# Antibody swaps at the surface of an acyl carrier protein

The target is an acyl carrier protein from Actinomycetes: MNDDVYTFLTEVLADMNYDTAAVTPETELGPNGLDMESLAIAEVSIQVEDRYGVKFEEDEAEQLALMNLGQLVEEIVKRAAAVAK

The starting antibody Fv, numbered sequentially along each chain, is: VH: EVQLQESGPSLVKPSQTLSLTCSVTGDSSSREFWSWIRKFPGNKLEYMGYIVFFGRTYYHPSLKSRISITRDTSKNQYYLQLNSVTTEDTATYYCARGVYLYWGQGTSVTVSS VL: DIVLTQSPATLSVTPGDSVSLSCRASQSIKQHLHWYQQKSHESPRLLIKYSKTLESGIPSRFSGSGSGTDFTLSINSVETEDFGMYFCQQAKNDLLTFGGGTKLEIK

This is the structural model for those sequences.
């Protein structure tokens, strides 16, 4: 589950032309890491929701932007288990 | 494959409301941005706004006072309403999916007396 | 507003030529630049997303490059089916904007 979600996230980021060659679970989504814009974070969240059935609320975008990739993986896995899909 | 088809009147009188429908087929569960764009005579494209599947909208500032974008997810339909039209609203109107865009077929609208 | 300036406005070529189309942004849009082709009486078709990622089903003779403010769409060995309009579009912020287009026409 965690490895599958991590792989999916890195594929989405690569398709969005972010540099994923040096990405690790500690890589931040925000300015000190990938420096993702709000629309890019929204696009990732939409693709995650489509792939795993996990829902993110509109007001969570700022919280997502503060995560590193490992934290995002853990959050997706946690919410996917709660959805029971 | 996902297909988008715009429909509505081809002729609208000034001061009336333009109402268009975007019908989506081949997409049974996608959570996406749904946009309206128009192309004026002379090939100028204008992004009008979007709606996401959970209802959040964004409107171009110049249109904000007279535009409304809504949806009916049970019908896979997205709607554009543009109030108080003038001849300057004559254009081909497209619906589109995503932030990088997959475009519908387009529908030509003329605003004339 | 983020202004996208495309050049040249018209590019006349013979099939088999290789060409480059330019799109310049008035401020950095990083990689948030997408390219479309529109032929007469057709809707725009997505070619390249995020500056350089080729859309599925698009021939490999199309490629994109650039980041920040300067972007290029390249076509290696233009085919007769490639003639038409080419538009760039940015999605860095909620106010998406388009370039004015480049017409690729037969010489």
């Amino acid at each position: 589950m965690n490895d599958d979600v991590y792989t999916f996230l890195t594929e989405v980021l690569a398709d969005m032309n972010y540099d994923t060659a040096a990405v690790t679970p500690e890589t931040e989504l925000g300015p000190n890491g990938l420096d993702m814009e709000s629309l890019a974070i929204a696009e990732v969240s939409i693709q995650v929701e489509d792939r795993y059935g996990v829902k993110f609320e509109e007001d969570e975008a700022e919280q997502l932007a503060l995560m590193n990739l490992g934290q995002l993986v853990e959050e997706i896995v946690k919410r996917a288990a709660a959805v029971a899909k | 494959e996902v297909q988008l088809q715009e429909s509505g009147p081809s002729l609208v009188k000034p001061s009336q409301t333009l109402s268009l429908t975007c019908s989506v087929t081949g997409d049974s569960s996608s959570r996406e941005f749904w946009s309206w764009i128009r192309k004026f005579p002379g090939n100028k494209l204008e992004y009008m706004g979007y709606i996401v599947f959970f209802g959040r909208t964004y409107y171009h500032p110049s249109l904000k006072s007279r535009i409304s974008i809504t949806r009916d997810t049970s019908k896979n339909q997205y709607y554009l309403q543009l109030n108080s039209v003038t001849t300057e609203d004559t254009a081909t109107y497209y619906c589109a999916r995503g932030v990088y865009l997959y475009w519908g077929q387009g529908t030509s609208v003329t605003v004339s007396s | 507003d983020i202004v996208l300036t495309q050049s040249p406005a018209t590019l006349s070529v013979t099939p088999g030529d290789s060409v480059s189309l330019s799109c310049r942004a008035s401020q950095s849009i990083k990689q948030h630049l997408h390219w479309y082709q529109q032929k007469s009486h057709e809707s725009p078709r997505l070619l390249i997303k995020y500056s350089k990622t080729l859309e599925s089903g698009i021939p490999s003779r199309f490629s994109g490059s650039g980041s920040g403010t300067d972007f290029t769409l390249s076509i290696n060995s233009v085919e007769t089916e490639d003639f038409g309009m080419y538009f760039c579009q940015q999605a860095k912020n909620d106010l998406l904007t388009f370039g004015g287009g480049t017409k690729l026409e037969i010489k």

Every structure and binding effect described here is a computational prediction, not a measurement.

## The heavy-chain loops

The first candidate, heavy S30R/R31Y, ranks far worse than the starting design. Heavy Ser30 has no steady contact, but its neighbour Arg31 in CDR-H1 forms a salt bridge with target Glu49 and lies against target Lys55, despite their like charges. The variant cannot be placed reliably, so its contacts are unknown. Losing the salt bridge or crowding the loop with two large side chains could be responsible.

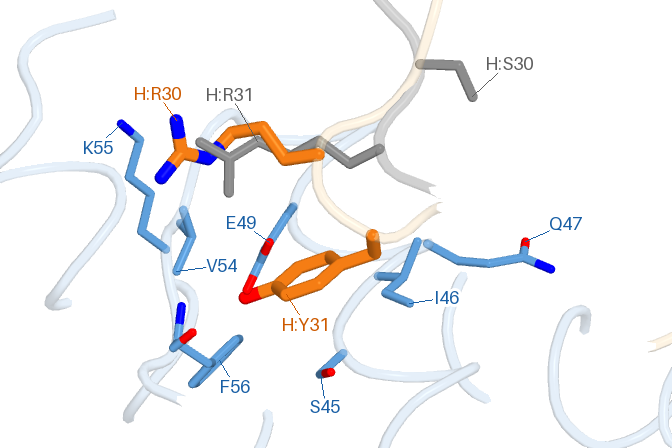
Heavy S30R/R31Y near target Glu49, Lys55 and Phe56, with old side chains in gray, new ones in orange and target residues in blue. Each close-up shows one of several predicted models, with close polar atoms joined by dashes; the description keeps to bonds found in a majority of the models.

Heavy F54Y/Y100G underperforms the start in silico. Heavy Phe54 in CDR-H2 rests on target Glu58, while Tyr100 in CDR-H3 only grazes target Glu43 and Gln47. One swap adds a hydroxyl; the other removes a whole side chain and may loosen the loop. No dependable pose emerges, and the two effects cannot be separated.

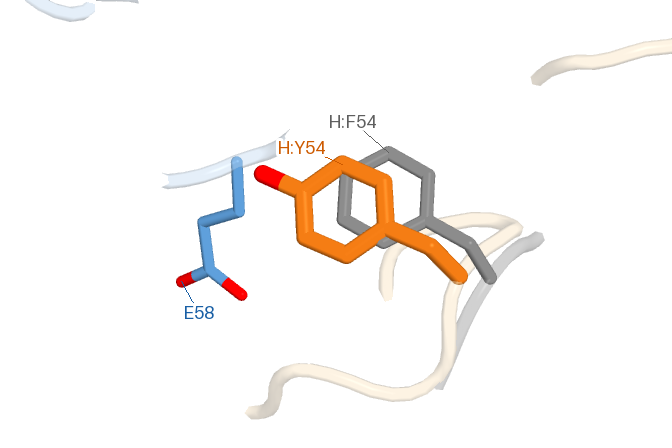
Heavy F54Y beside target Glu58.

With heavy F33V/F53Y/Y100N, predicted binding is much weaker. Heavy Phe33 covers target Leu39, Ala42 and Ile46, a hydrophobic patch on a helix, whereas Phe53 makes no steady contact and Tyr100 only a glancing one. Valine probably cannot span that patch as the ring does, though with three swaps and an uncertain pose this remains a guess.

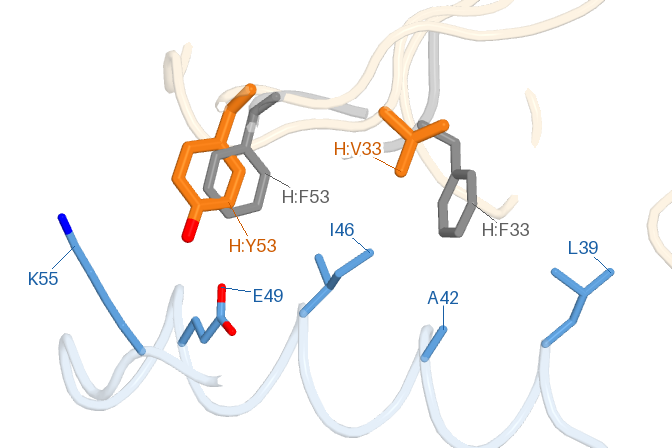
Heavy F33V/F53Y with target Leu39, Ala42, Ile46, Glu49 and Lys55.

Heavy F54N alone is predicted to stabilize the complex. Asparagine keeps the packing against target Glu58 and adds a hydrogen bond to it. A short amide plausibly suits a carboxylate better than a nonpolar ring does. This becomes the best design so far.

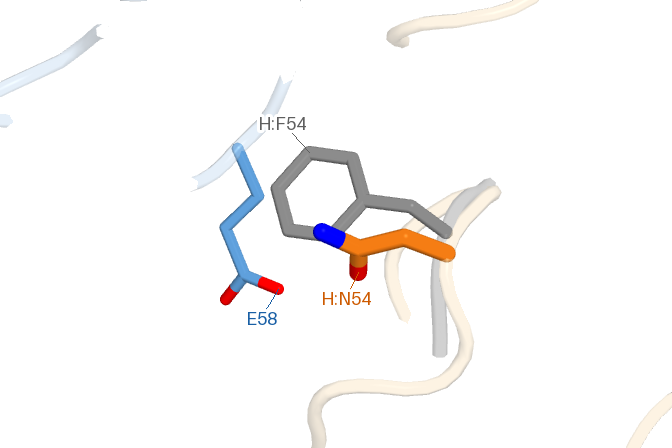
Heavy F54N next to target Glu58.

## The light chain around target Asn17

Light K52D scores far below the best design so far. Light Lys52 in CDR-L2 lies along target Asn17 and hydrogen bonds to it. Aspartate is shorter, cannot donate that bond and brings negative charge toward an acidic protein. Any of these might explain why the variant finds no settled position.

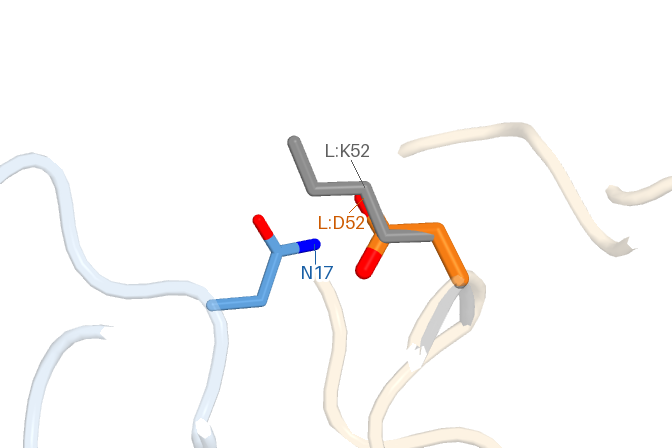
Light K52D beside target Asn17.

Light Q31I is predicted to destabilize the complex severely. Light Gln31 in CDR-L1 hydrogen bonds to the backbone of target Met16 and packs against Asn17 and Tyr18. Isoleucine is branched and has no polar group to offer that backbone. Its placement is uncertain, but this single swap suggests that hydrophobic bulk cannot replace the amide.

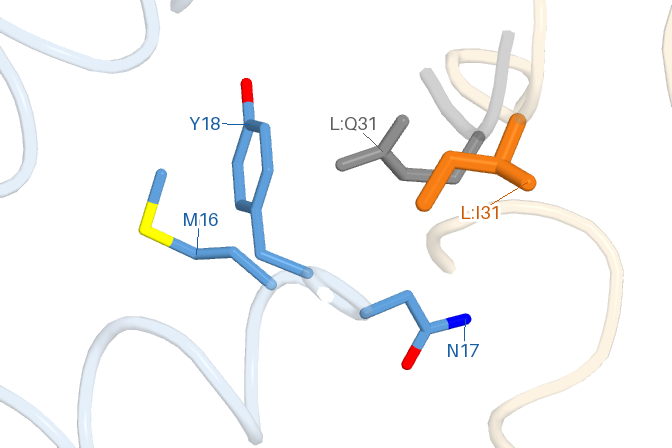
Light Q31I with target Met16, Asn17 and Tyr18.

## The helix face and its borders

Heavy F33W with light H32T ranks far worse than the best design so far. In that design, heavy Phe33 sits on target Leu39 and Ala42, and light His32 both packs against and hydrogen bonds to target Glu37. Tryptophan may be too large for the first site, or threonine too short for the second. There is no trustworthy pose to decide between them.

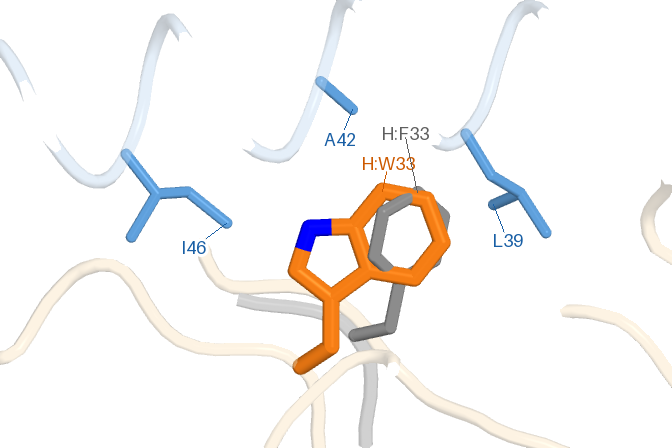
Heavy F33W near target Leu39, Ala42 and Ile46.

Predicted binding is also much weaker for heavy S30D with light D94I. Heavy Ser30 has no steady partner, and light Asp94 in CDR-L3 just brushes target Leu39. These sparse contacts do not explain the loss, and the variant's own pose is unresolved.

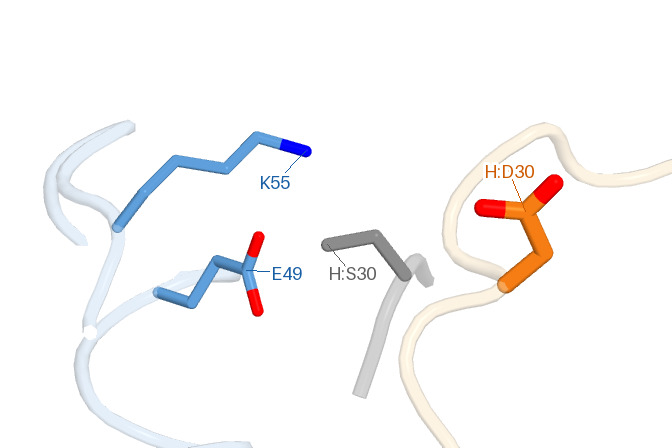
Heavy S30D near target Glu49 and Lys55.

## The light chain from target Met16 to Glu37

Light Y50F/S51F/K92N underperforms by a wide margin in silico. Light Tyr50 packs on target Met16 and uses its own backbone to hydrogen bond to Asn17, which light Ser51 hardly reaches. Light Lys92 lies against target Glu37 and forms a salt bridge with it. The swaps remove a hydroxyl, add a bulky ring and give up the charge pair all at once. With no clear pose, none can be singled out.

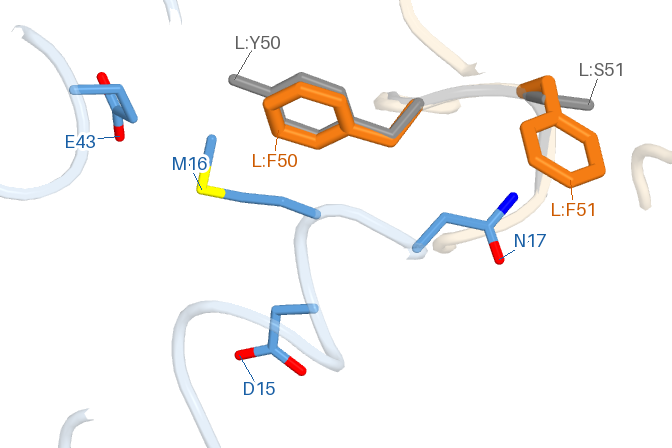
Light Y50F/S51F with target Asp15, Met16, Asn17 and Glu43.

Heavy E32D with light Y50I/N93D scores far below the best design so far. Heavy Glu32 packs on target Ile46, light Tyr50 covers Met16, and light Asn93 skims Leu39. The variant has no reliable placement. Shortening the glutamate, losing the ring or adding another acid near an acidic target could each contribute.

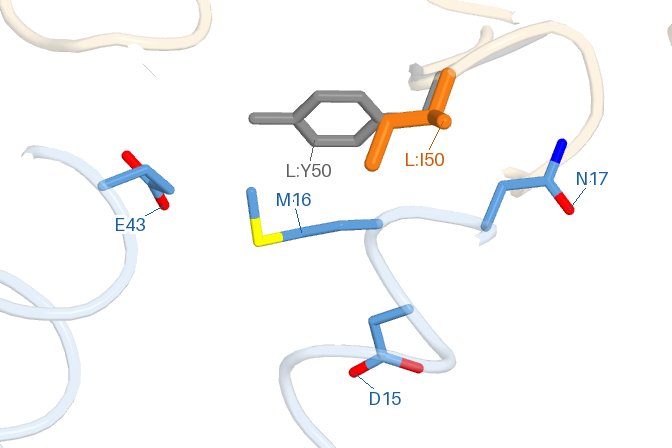
Light Y50I near target Asp15, Met16, Asn17 and Glu43.

Heavy N54Y with light K30N/K52N is predicted to destabilize the complex greatly, and leaves the pose in doubt. Heavy Asn54 hydrogen bonds to target Glu58, and light Lys52 to Asn17. Light Lys30 forms salt bridges with target Asp35 and Glu37 and also bonds to the Asp35 backbone. Removing both positive charges is a plausible cause, though the return of a ring at heavy 54 may matter too.

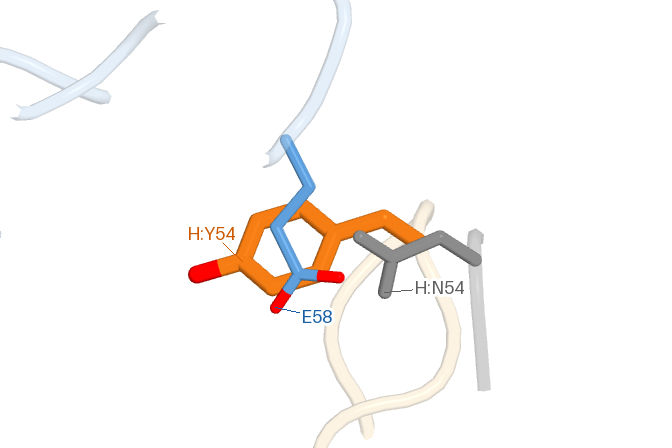
Heavy N54Y beside target Glu58.

Light H32Y outperforms the best design so far in silico. Histidine packs on target Glu37 and hydrogen bonds to it. Tyrosine keeps the packing, extends it to Ala40, and hydrogen bonds to target Tyr18 and the Glu37 backbone. Its longer reach seems to let it bridge two target loops. The swap is carried forward alongside heavy F54N.

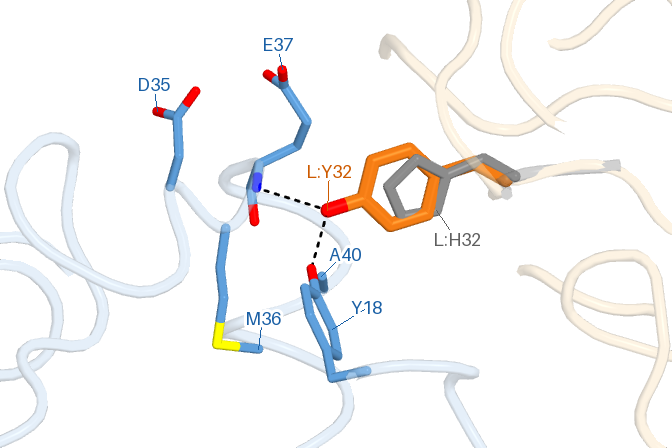
Light H32Y among target Tyr18, Asp35, Met36, Glu37 and Ala40.

## CDR-H1 and the light-chain contacts

Predicted binding is stronger with heavy R31S/F53Y. In the best design so far, heavy Arg31 packs on target Glu49 and Phe56 and bonds to the Phe56 backbone, without its original salt bridge. Serine instead packs on Ile46 and hydrogen bonds to Glu49 through both side chain and backbone. Heavy Tyr53 leans on target Lys55, where phenylalanine had no steady contact. A small residue at 31 may let the loop sit closer to the helix, but neither swap can take the credit alone. Both are kept.

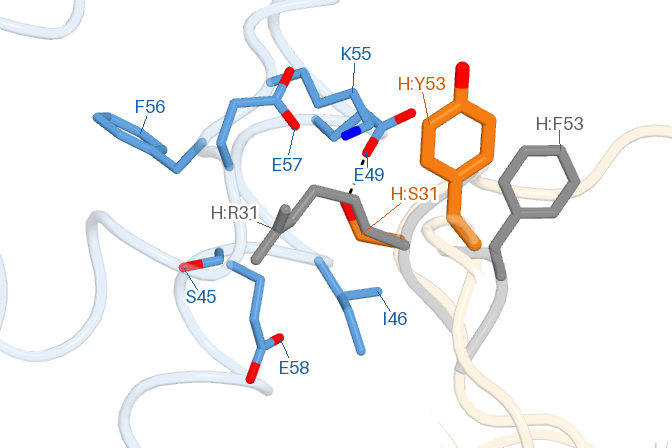
Heavy R31S/F53Y near target Ile46, Glu49, Lys55 and Phe56.

Heavy S29V/E32N with light K92R ranks better again, and all three swaps enter the best design so far. Heavy Val29 gives up serine's hydrogen bond to target Glu49 and makes no steady contact. Heavy Asn32 still packs on Ile46 but no longer holds a negative charge near target Asp50. Light Arg92 preserves lysine's packing and salt bridge with target Glu37.

Nearby, heavy Ser30 trades a hydrogen bond to Glu49 for one from its backbone to target Lys55. Heavy Tyr53 loses its packing on Lys55, and Asn54 regains packing on Glu58. Relief of charge repulsion is an attractive explanation for the gain, but it is not tested on its own.

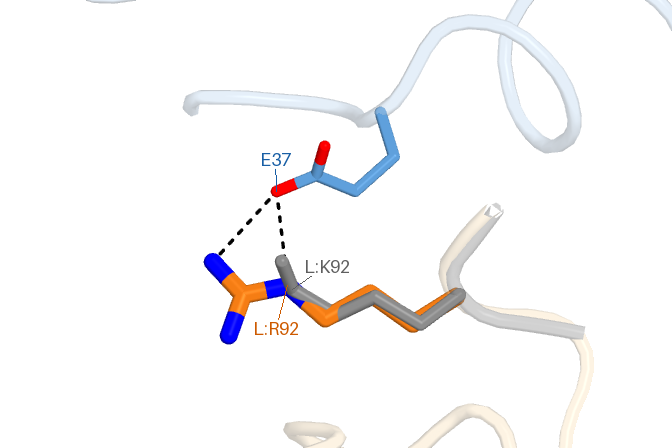
Light K92R beside target Glu37.

Light Y50Q scores far below the best design so far. Light Tyr50 lies on target Met16, with its backbone bonded to Asn17. Glutamine could in principle keep a backbone bond, yet the variant cannot be positioned with confidence. This suggests that the broad ring against methionine matters, although the hydroxyl may also play a part.

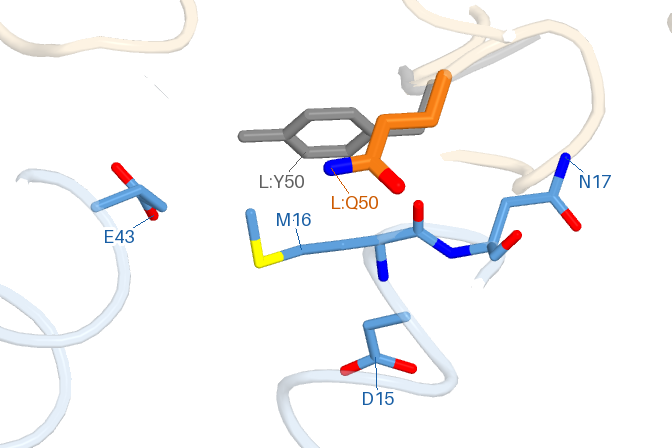
Light Y50Q with target Asp15, Met16, Asn17 and Glu43.

## The whole interface

The best design overall carries heavy S29V/R31S/E32N/F53Y/F54N and light H32Y/K92R. It ranks far better than the start, and its interface is predicted with confidence.

Its sequence is: VH: EVQLQESGPSLVKPSQTLSLTCSVTGDSVSSNFWSWIRKFPGNKLEYMGYIVYNGRTYYHPSLKSRISITRDTSKNQYYLQLNSVTTEDTATYYCARGVYLYWGQGTSVTVSS VL: DIVLTQSPATLSVTPGDSVSLSCRASQSIKQYLHWYQQKSHESPRLLIKYSKTLESGIPSRFSGSGSGTDFTLSINSVETEDFGMYFCQQARNDLLTFGGGTKLEIK

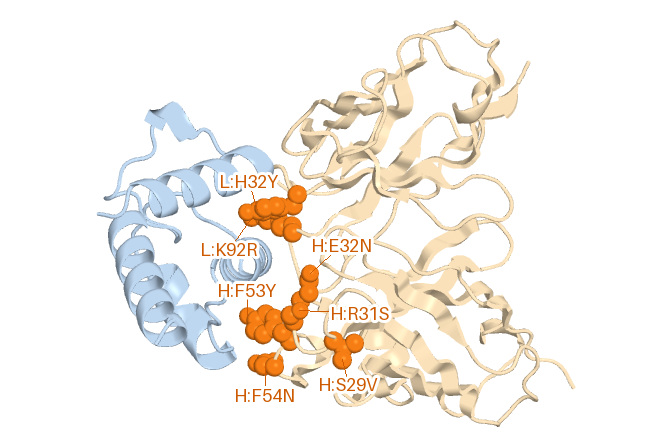
The final complex, with the target in pale blue, the binder in pale orange and side chains that differ from the start as orange spheres.

The predictions favor a modest hydrophobic centre surrounded by hydrogen bond donors and positive charges. At the centre, heavy Phe33 covers target Leu39, Ala42 and Ile46, helped by heavy Val99 on Leu39 and Asn32 on Ile46. Heavy Tyr100 packs on and hydrogen bonds to target Glu43. Further along, target Glu58 is best served by a short amide at heavy 54, beside the salt bridge from heavy Arg56. Small or neutral residues at heavy 31 and 32 appear suitable, though they improve the ranking only in combination with other swaps.

On the light chain, the models favor basic side chains at 30, facing target Asp35 and Glu37, and at 92, facing Glu37. Tyrosine at light 32 links target Tyr18 to Glu37 and Ala40. The target stretch from Asp15 to Tyr18 is held by light Gln31 and Thr53, which bond to its backbone, by the Tyr50 ring on Met16, and by Lys52 along Asn17.

The clearest things to avoid, each predicted from a single swap, are a branched hydrophobic residue at light 31, an acid at light 52, and glutamine in place of the ring at light 50. Resizing heavy Phe33, removing the light chain's lysine charges or adding acids elsewhere also looks unfavorable, but that evidence comes only from combined swaps.